# Designing a minibinder against carbon monoxide dehydrogenase

Target, carbon monoxide dehydrogenase (possibly a single domain): MWTLLQDIPKVATCIPNAEITEVVDPATYRAKVAVKVGPVSVSYKATIRVERMDDAEHVAAFGVQGDETRGRGGVRAKVTSQAFAEGDCTRVDLNADAQISGIIASVGGRLIESVAKKTIAEFAANLTKLLT

Starting binder: SNVEFLMALASAFDNAIVIEVMMFENGIKPDSKDGKKIYKLLDEADELMDEAKKKGSKKLVRKAAKVLQKAEREFEKAQ

A model of the two together, with the target as the first chain:
């Protein structure tokens, strides 16, 4: 289970609407995320960096920085996970915080923020399914 | 389970998204009488969902879902 969290391409499959476009190095990945919701269509180029990988405590932390492809804003997210052994099972605690900035936060910003929050919850659910 | 909680949370955010999209598609302006009512309910639901995430509370997710159902009814009345 812990080694699966280290497989960043497989972890990335848990992100809805995302495609890894480049592996820069073992700790740095690029991805494209495209979302269309009603009148809002956004596409982000994201850089995902492994910021912490603690084998002793089974903690992994990732930094994500995405830039909207038309230059209209950005997203920064931090995702932290920790795995615990509970008998024959593994429990994964996952925390993800996202901040949306820039001009795209004006008219459709509430909608975009809700999409980000939905996406984070779905990613956490998908990752939990994969690890259990 | 944790998966059930997370999927319920995702579903609640999705319901909020759908309501806001329907407002855009049907021309309900945020500063209109109906728009203000609906956005107030959406804000209330967002607060409940944020709290639910912090506490891991399925009860708070269900409460947010009820607020969202009320927002949906207000949208239907605005039609």
């Amino acid at each position: 289970m812990w080694t699966l969290l280290q497989d960043i391409p497989k972890v990335a499959t848990c992100i809805p609407n995302a495609e890894i476009t480049e592996v820069v190095d073992p700790a740095t990945y690029r991805a494209k995320v495209a979302v269309k919701v009603g009148p809002v269509s956004v596409s982000y180029k994201a850089t995902i960096r492994v910021e912490r990988m603690d084998d002793a405590e089974h903690v992994a932390a990732f930094g994500v920085q995405g830039d909207e492809t038309r230059g209209r804003g950005g997203v920064r997210a931090k995702v932290t996970s920790q795995a615990f052994a509970e008998g024959d099972c593994t429990r994964v605690d996952l925390n993800a915080d996202a901040q949306i900035s820039g001009i795209i936060a004006s008219v459709g910003g509430r909608l975009i923020e809700s999409v980000a929050k939905k996406t984070i919850a779905e990613f956490a659910a998908n990752l939990t399914k994969l690890l259990t | 389970s944790n998966v059930e909680f997370l999927m319920a949370l995702a579903s609640a955010f999705d319901n909020a998204i759908v309501i806001e999209v329907m407002m855009f598609e049907n021309g309900i302006k945020p500063d209109s009488k109906d728009g203000k009512k609906i956005y107030k309910l959406l804000d209330e639901a967002d607060e409940l969902m944020d709290e639910a995430k912090k506490k891991g509370s399925k009860k708070l997710v269900r409460k947010a879902a009820k607020v969202l159902q009320k927002a949906e009814r207000e949208f239907e009345k605005a039609q």

All structures and effects on binding described here come from computation, not experiment.

## The first helix and its neighbours

Q: The starting binder is our reference. Its Val3 touches the target's Thr128 and Lys129, its Phe13 lies against the target's Lys117 and Lys118, and its Glu20 and Asp43 form salt bridges with the target's Arg110. What do Val3Thr, Phe13Tyr, Glu20Lys and Asp43Gln do together?

A: The mutant is expected to be a much weaker binder, and it has no reliable docked structure. Removing two negative charges near the arginine while adding a positive one is a plausible cause, though no mutation is tested alone.

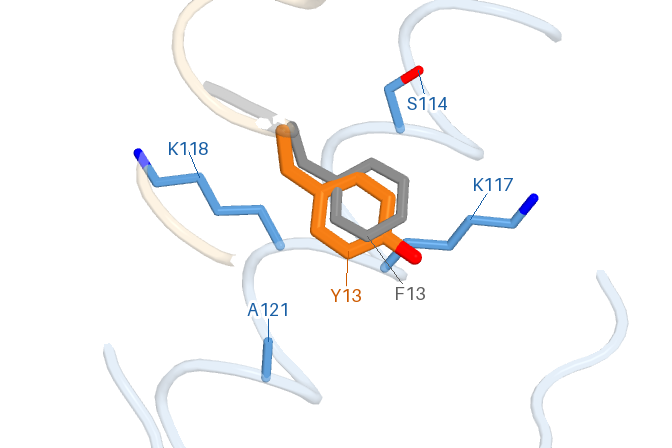
Phe13Tyr is overlaid on the reference pose near the target's Lys117 and Lys118, with the old side chain gray, the new one orange and target residues blue. Each close-up shows one of several predicted models, with close polar atoms joined by dashes; the text counts only contacts that most of the models share.

Q: The binder's Val21 touches the target's Val37, Gly38 and Leu111. What follows from Val21Tyr?

A: This mutant is predicted to bind more tightly and becomes the reference. The tyrosine contacts the target's Val37, Pro39, Val40 and Val107, while the binder's Phe24 trades Pro39 for Ser106 and Val107. A broad ring probably covers this nonpolar patch better than valine can.

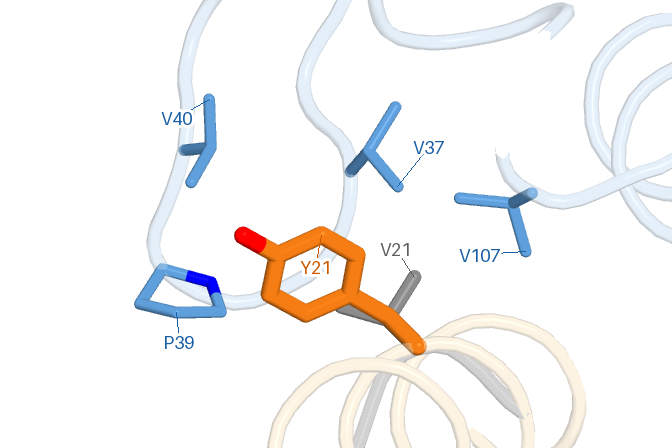
Val21Tyr, with the old binder overlaid on the new pose, sits beside the target's Val37, Pro39, Val40 and Val107.

Q: On the binder, Ile17 nestles among the target's Val37, Leu111, Ser114, Val115 and Lys118, Glu20 pairs with Arg110, Met22 grazes Pro39, and Phe24 meets Ser106 and Val107. How do Ile17Val, Glu20Lys, Met22Glu and Phe24Leu fare?

A: The set is predicted to be very harmful, leaving the binder's placement uncertain. Smaller nonpolar side chains and a reversed charge beside the arginine may both contribute.

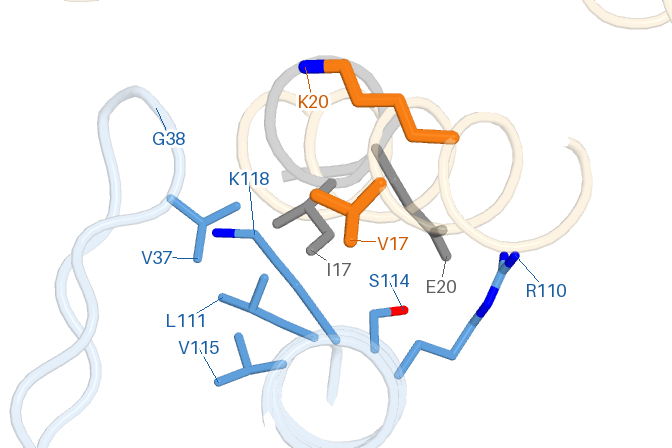
Ile17Val and Glu20Lys are shown with target residues including Val37, Arg110, Leu111 and Val115.

Q: The binder's Leu6 rests on the target's Ala124 and Ala125. What about Leu6Val?

A: Much weaker binding is predicted, with no dependable pose. Valine may be too short to reach the small alanines, and its branching close to the backbone suits a helix less well.

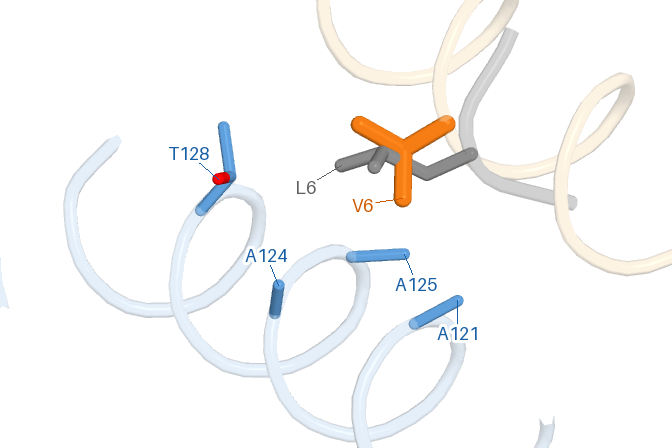
Leu6Val is shown by the target's Ala121, Ala124, Ala125 and Thr128.

Q: The binder's Phe13 lies along the target's Lys117 and Lys118, Val18 brushes Gly38, and Ile17 and Tyr21 cover the patch around Val37. What happens with Phe13Asp, Ile17Trp, Val18His and Tyr21Trp?

A: We expect a far weaker binder, and no convincing complex emerges. Two tryptophans might crowd the patch, and aspartate gives up a ring's packing, but these effects cannot be separated.

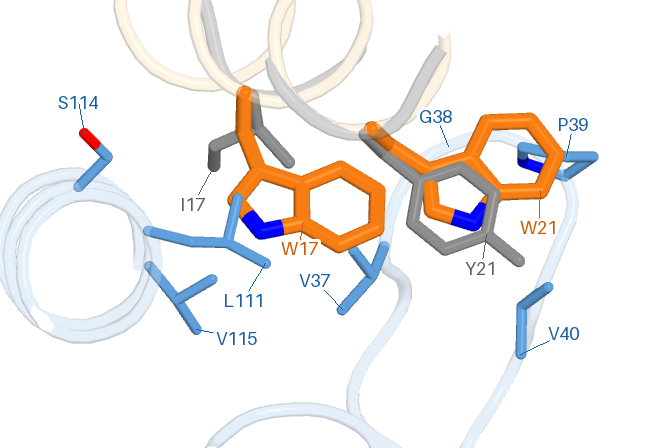
Ile17Trp and Tyr21Trp are overlaid on the reference pose near the target's Val37, Pro39, Leu111 and Val115.

Q: The binder's Ala10 touches the target's Glu122, Phe13 meets Lys117 and Lys118, Asp14 pairs with Lys118, and Glu20 with Arg110. Where do Ala10Glu, Phe13Ile, Asp14Ser and Glu20Asp lead?

A: The mutant is predicted to bind far more weakly and cannot be placed with confidence. Possible causes include an acid facing an acid, a lost ring, a lost salt bridge and a shorter reach toward the arginine.

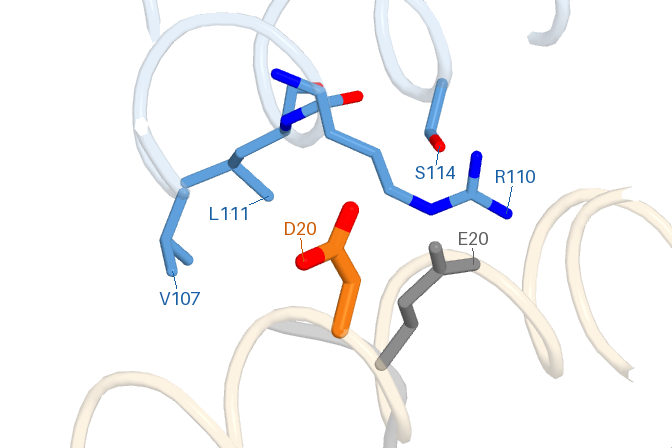
Glu20Asp is shown with the target's Val107, Arg110, Leu111 and Ser114.

## The second helix and the target's Lys117

Q: The binder's Asp50 forms a salt bridge with the target's Lys117. What is the effect of Asp50Phe?

A: It is predicted to be harmful. The ring finds no lasting partner, and the binder's Tyr21 exchanges the target's Val37 and Val107 for Leu111. The lost charge pair probably matters, even though the binder's Glu20 gains a hydrogen bond to the target's Ser114.

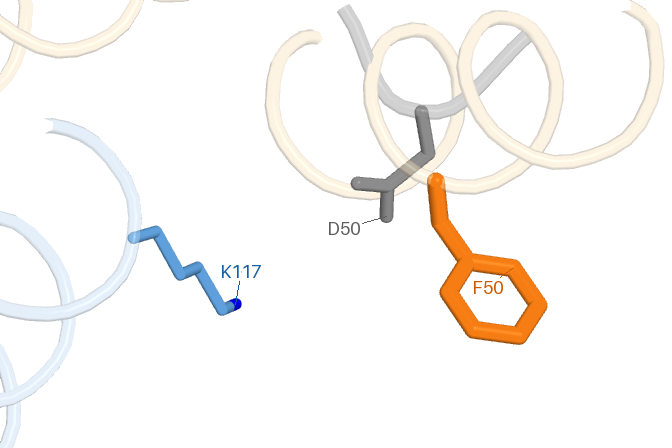
Asp50Phe is shown opposite the target's Lys117.

## Packing along the first helix

Q: The binder's Phe24 leans on the target's Ser106 and Val107. What does Phe24Tyr do?

A: The mutation is predicted to be harmless but no real gain, so the reference stays. The ring keeps both partners, suggesting room for the hydroxyl. New hydrogen bonds from the binder's Glu20 to the target's Ser114 and Leu111 backbone bring no evident benefit.

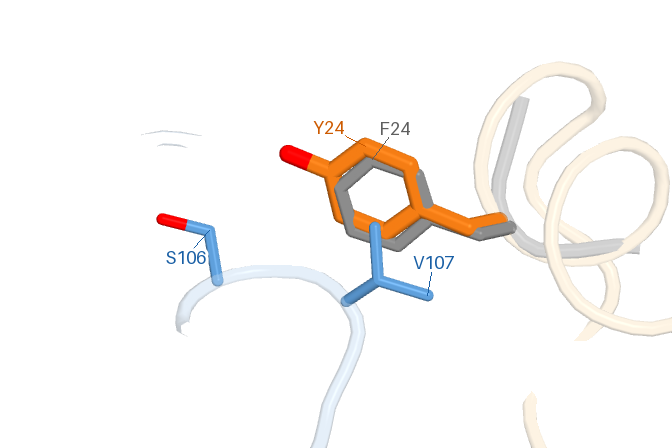
Phe24Tyr is shown beside the target's Ser106 and Val107.

Q: The binder's Ile17 is surrounded by the target's Val37, Leu111, Ser114, Val115 and Lys118. How does Ile17Phe fare?

A: This mutant is expected to be a much weaker binder, with no trustworthy pose. Both side chains are hydrophobic, so shape is the likely problem: a rigid ring may not fit where isoleucine does.

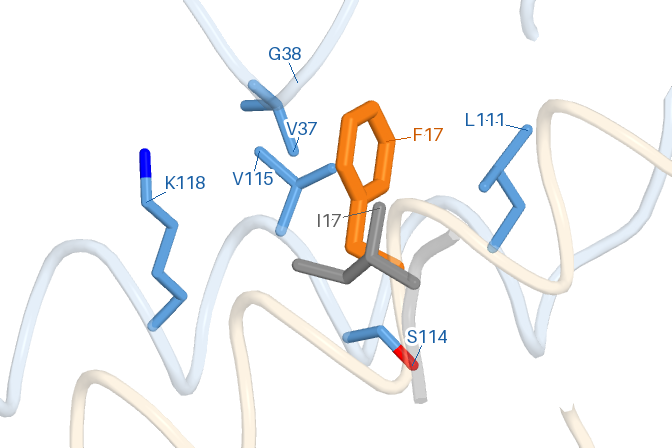
Ile17Phe is shown among the target's Val37, Leu111, Ser114, Val115 and Lys118.

Q: The binder's Tyr21 spans the target's Val37, Pro39, Val40 and Val107. What comes of Tyr21His?

A: Predicted binding is far weaker. Histidine keeps only Val37 and Val40, and the binder's Phe24 loses the target's Ser106. A smaller, more polar ring seems a poor cover for this patch.

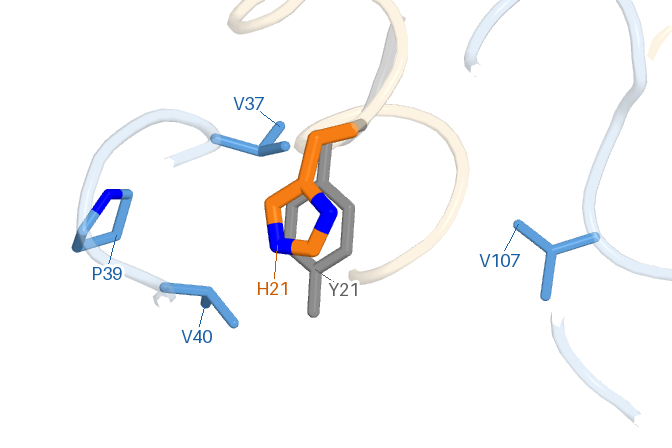
Tyr21His is shown with the target's Val37, Pro39, Val40 and Val107.

Q: The binder's Leu6 touches the target's Ala124 and Ala125, Met7 meets Ala125, Phe13 lies on Lys117 and Lys118, and Val18 skims Gly38. What do Leu6Tyr, Met7Gln, Phe13Tyr and Val18Thr yield?

A: The mutant is expected to be a stronger binder, and all four mutations pass into the new reference. Both tyrosines keep the earlier partners, while Gln7 only brushes the target's Ala125 and Lys129. The binder's Thr18 and Met22 now settle against the target's Gly38 and Pro39. A closer fit to that loop may help, but no single mutation can take the credit.

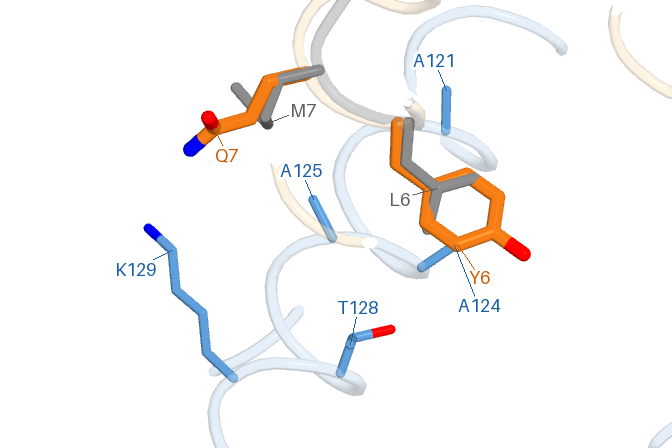
Leu6Tyr and Met7Gln are shown near the target's Ala124, Ala125, Thr128 and Lys129.

Q: The binder's Tyr13 lies against the target's Lys117 and Lys118. What about Tyr13Gln?

A: It is predicted to be very harmful. Glutamine still touches both lysines, but the binder's Thr18, Tyr21 and Met22 lose the target's Gly38, Val37 and Pro39, respectively. A flat ring against the lysines' carbon chains may help hold the whole helix in position.

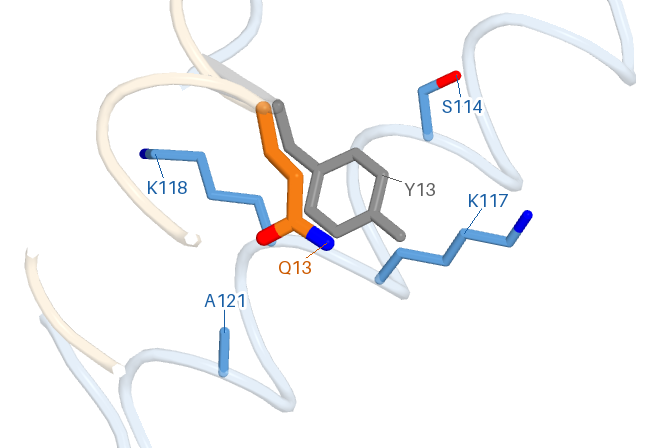
Tyr13Gln is shown with the target's Ser114, Lys117, Lys118 and Ala121.

## Around the target's Arg110

Q: The binder's Glu20 lies against the target's Arg110 and Leu111, forming a salt bridge with the arginine. What does Glu20Ala do?

A: The mutant is predicted to bind much more weakly. Alanine only grazes Leu111, and the binder's Tyr21 loses the target's Val37 and Val107. Missing charge, missing bulk or both could be responsible.

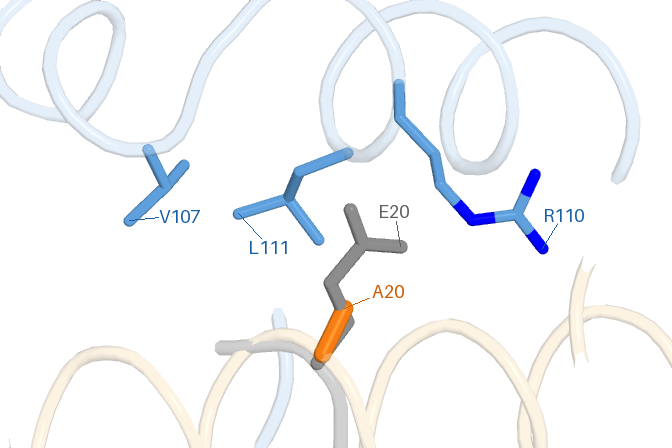
Glu20Ala is shown near the target's Val107, Arg110 and Leu111.

Q: The binder's Ala10 lightly touches the target's Lys118, Ala121 and Glu122, and Tyr21 covers the Val37 patch. Its Leu42 makes a backbone hydrogen bond to the target's Arg110, with which Asp46 also pairs. How do Ala10Arg, Tyr21Gly, Leu42Glu and Asp46Tyr fare?

A: A far weaker binder is expected, with no settled arrangement on the target. Replacing the ring with helix-loosening glycine and removing a salt bridge are likely contributors, though neither is isolated.

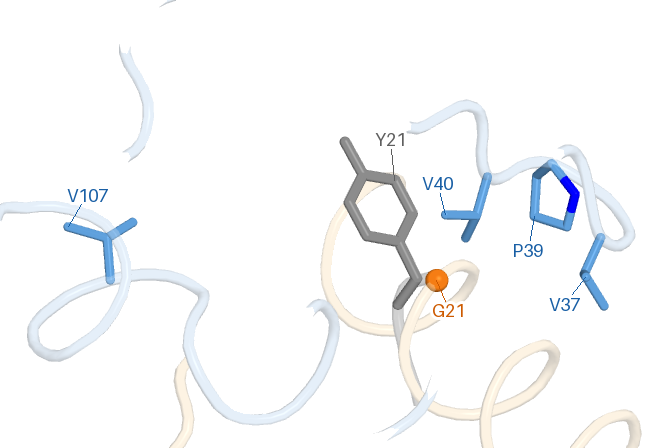
Tyr21Gly is shown opposite the target's Val37, Pro39, Val40 and Val107.

Q: The binder's Glu20 offers both packing and charge to the target's Arg110, and touches Leu111. What happens with Glu20Leu?

A: This mutation is predicted to be very harmful. Leucine touches both partners but cannot form the salt bridge, and the binder's Thr18 and Met22 lose the target's Gly38 and Pro39. Taken with the alanine mutant, this suggests that bulk cannot replace the negative charge.

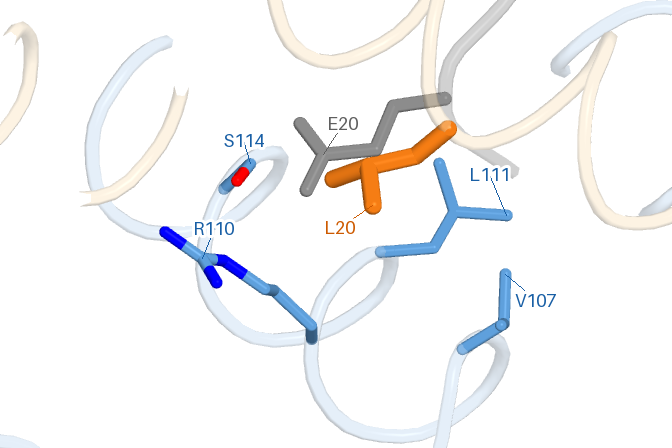
Glu20Leu is shown with the target's Val107, Arg110, Leu111 and Ser114.

Q: The binder's Asp43 also forms a salt bridge with the target's Arg110. What is the effect of Asp43Asn?

A: Predicted binding is about the same, and the reference is kept. Asparagine makes a hydrogen bond to the arginine, which may suffice while the binder's Glu20 and Asp46 still supply charge.

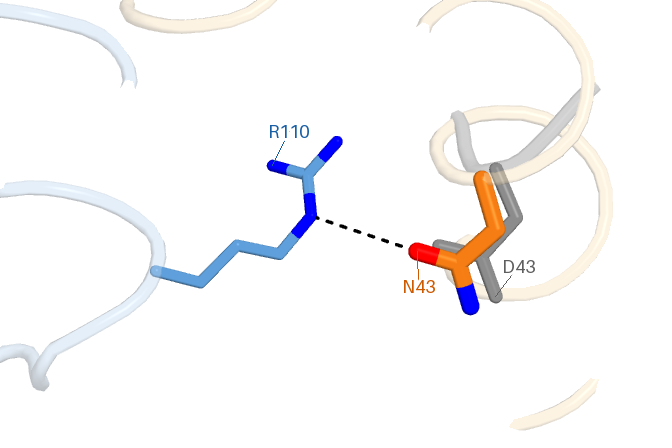
Asp43Asn is shown beside the target's Arg110.

## The whole interface

The best design carries Leu6Tyr, Met7Gln, Phe13Tyr, Val18Thr and Val21Tyr. It is predicted to bind far more tightly than the starting binder, through a confidently modelled interface.

Its sequence: SNVEFYQALASAYDNAITIEYMMFENGIKPDSKDGKKIYKLLDEADELMDEAKKKGSKKLVRKAAKVLQKAEREFEKAQ

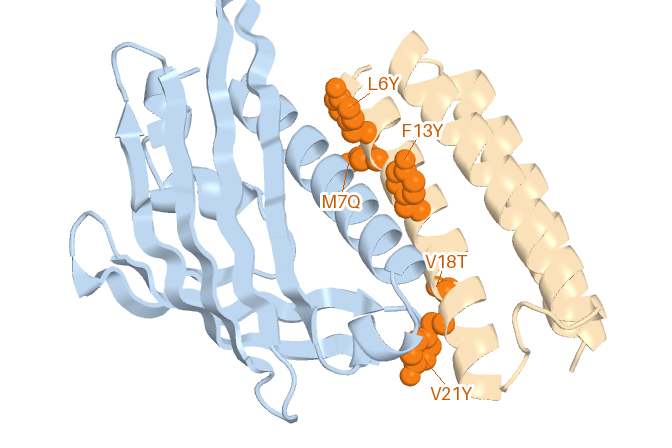
The final complex shows the target in pale blue, the binder in pale orange and the side chains that differ from the start as orange spheres.

The predictions favor a binder whose first helix fits the target's nonpolar surface closely. They want tyrosine at binder position 21 across the target's Val37, Pro39, Val40 and Val107, with isoleucine at 17 against Leu111 and Val115. They also favor a ring at 13 along the target's Lys117 and Lys118, and leucine or tyrosine at 6 over Ala124 and Ala125. Position 24 accepts phenylalanine or tyrosine.

The target's positive charges call for acids on the binder, especially Glu20 for Arg110 and Asp50 for Lys117. Binder Asp14 and Asp46 also form salt bridges but are not tested alone, while position 43 tolerates neutral asparagine.

The predictions argue against valine at binder position 6, glutamine at 13, phenylalanine at 17 and histidine at 21, and against trading the acid at 20 or 50 for a nonpolar side chain.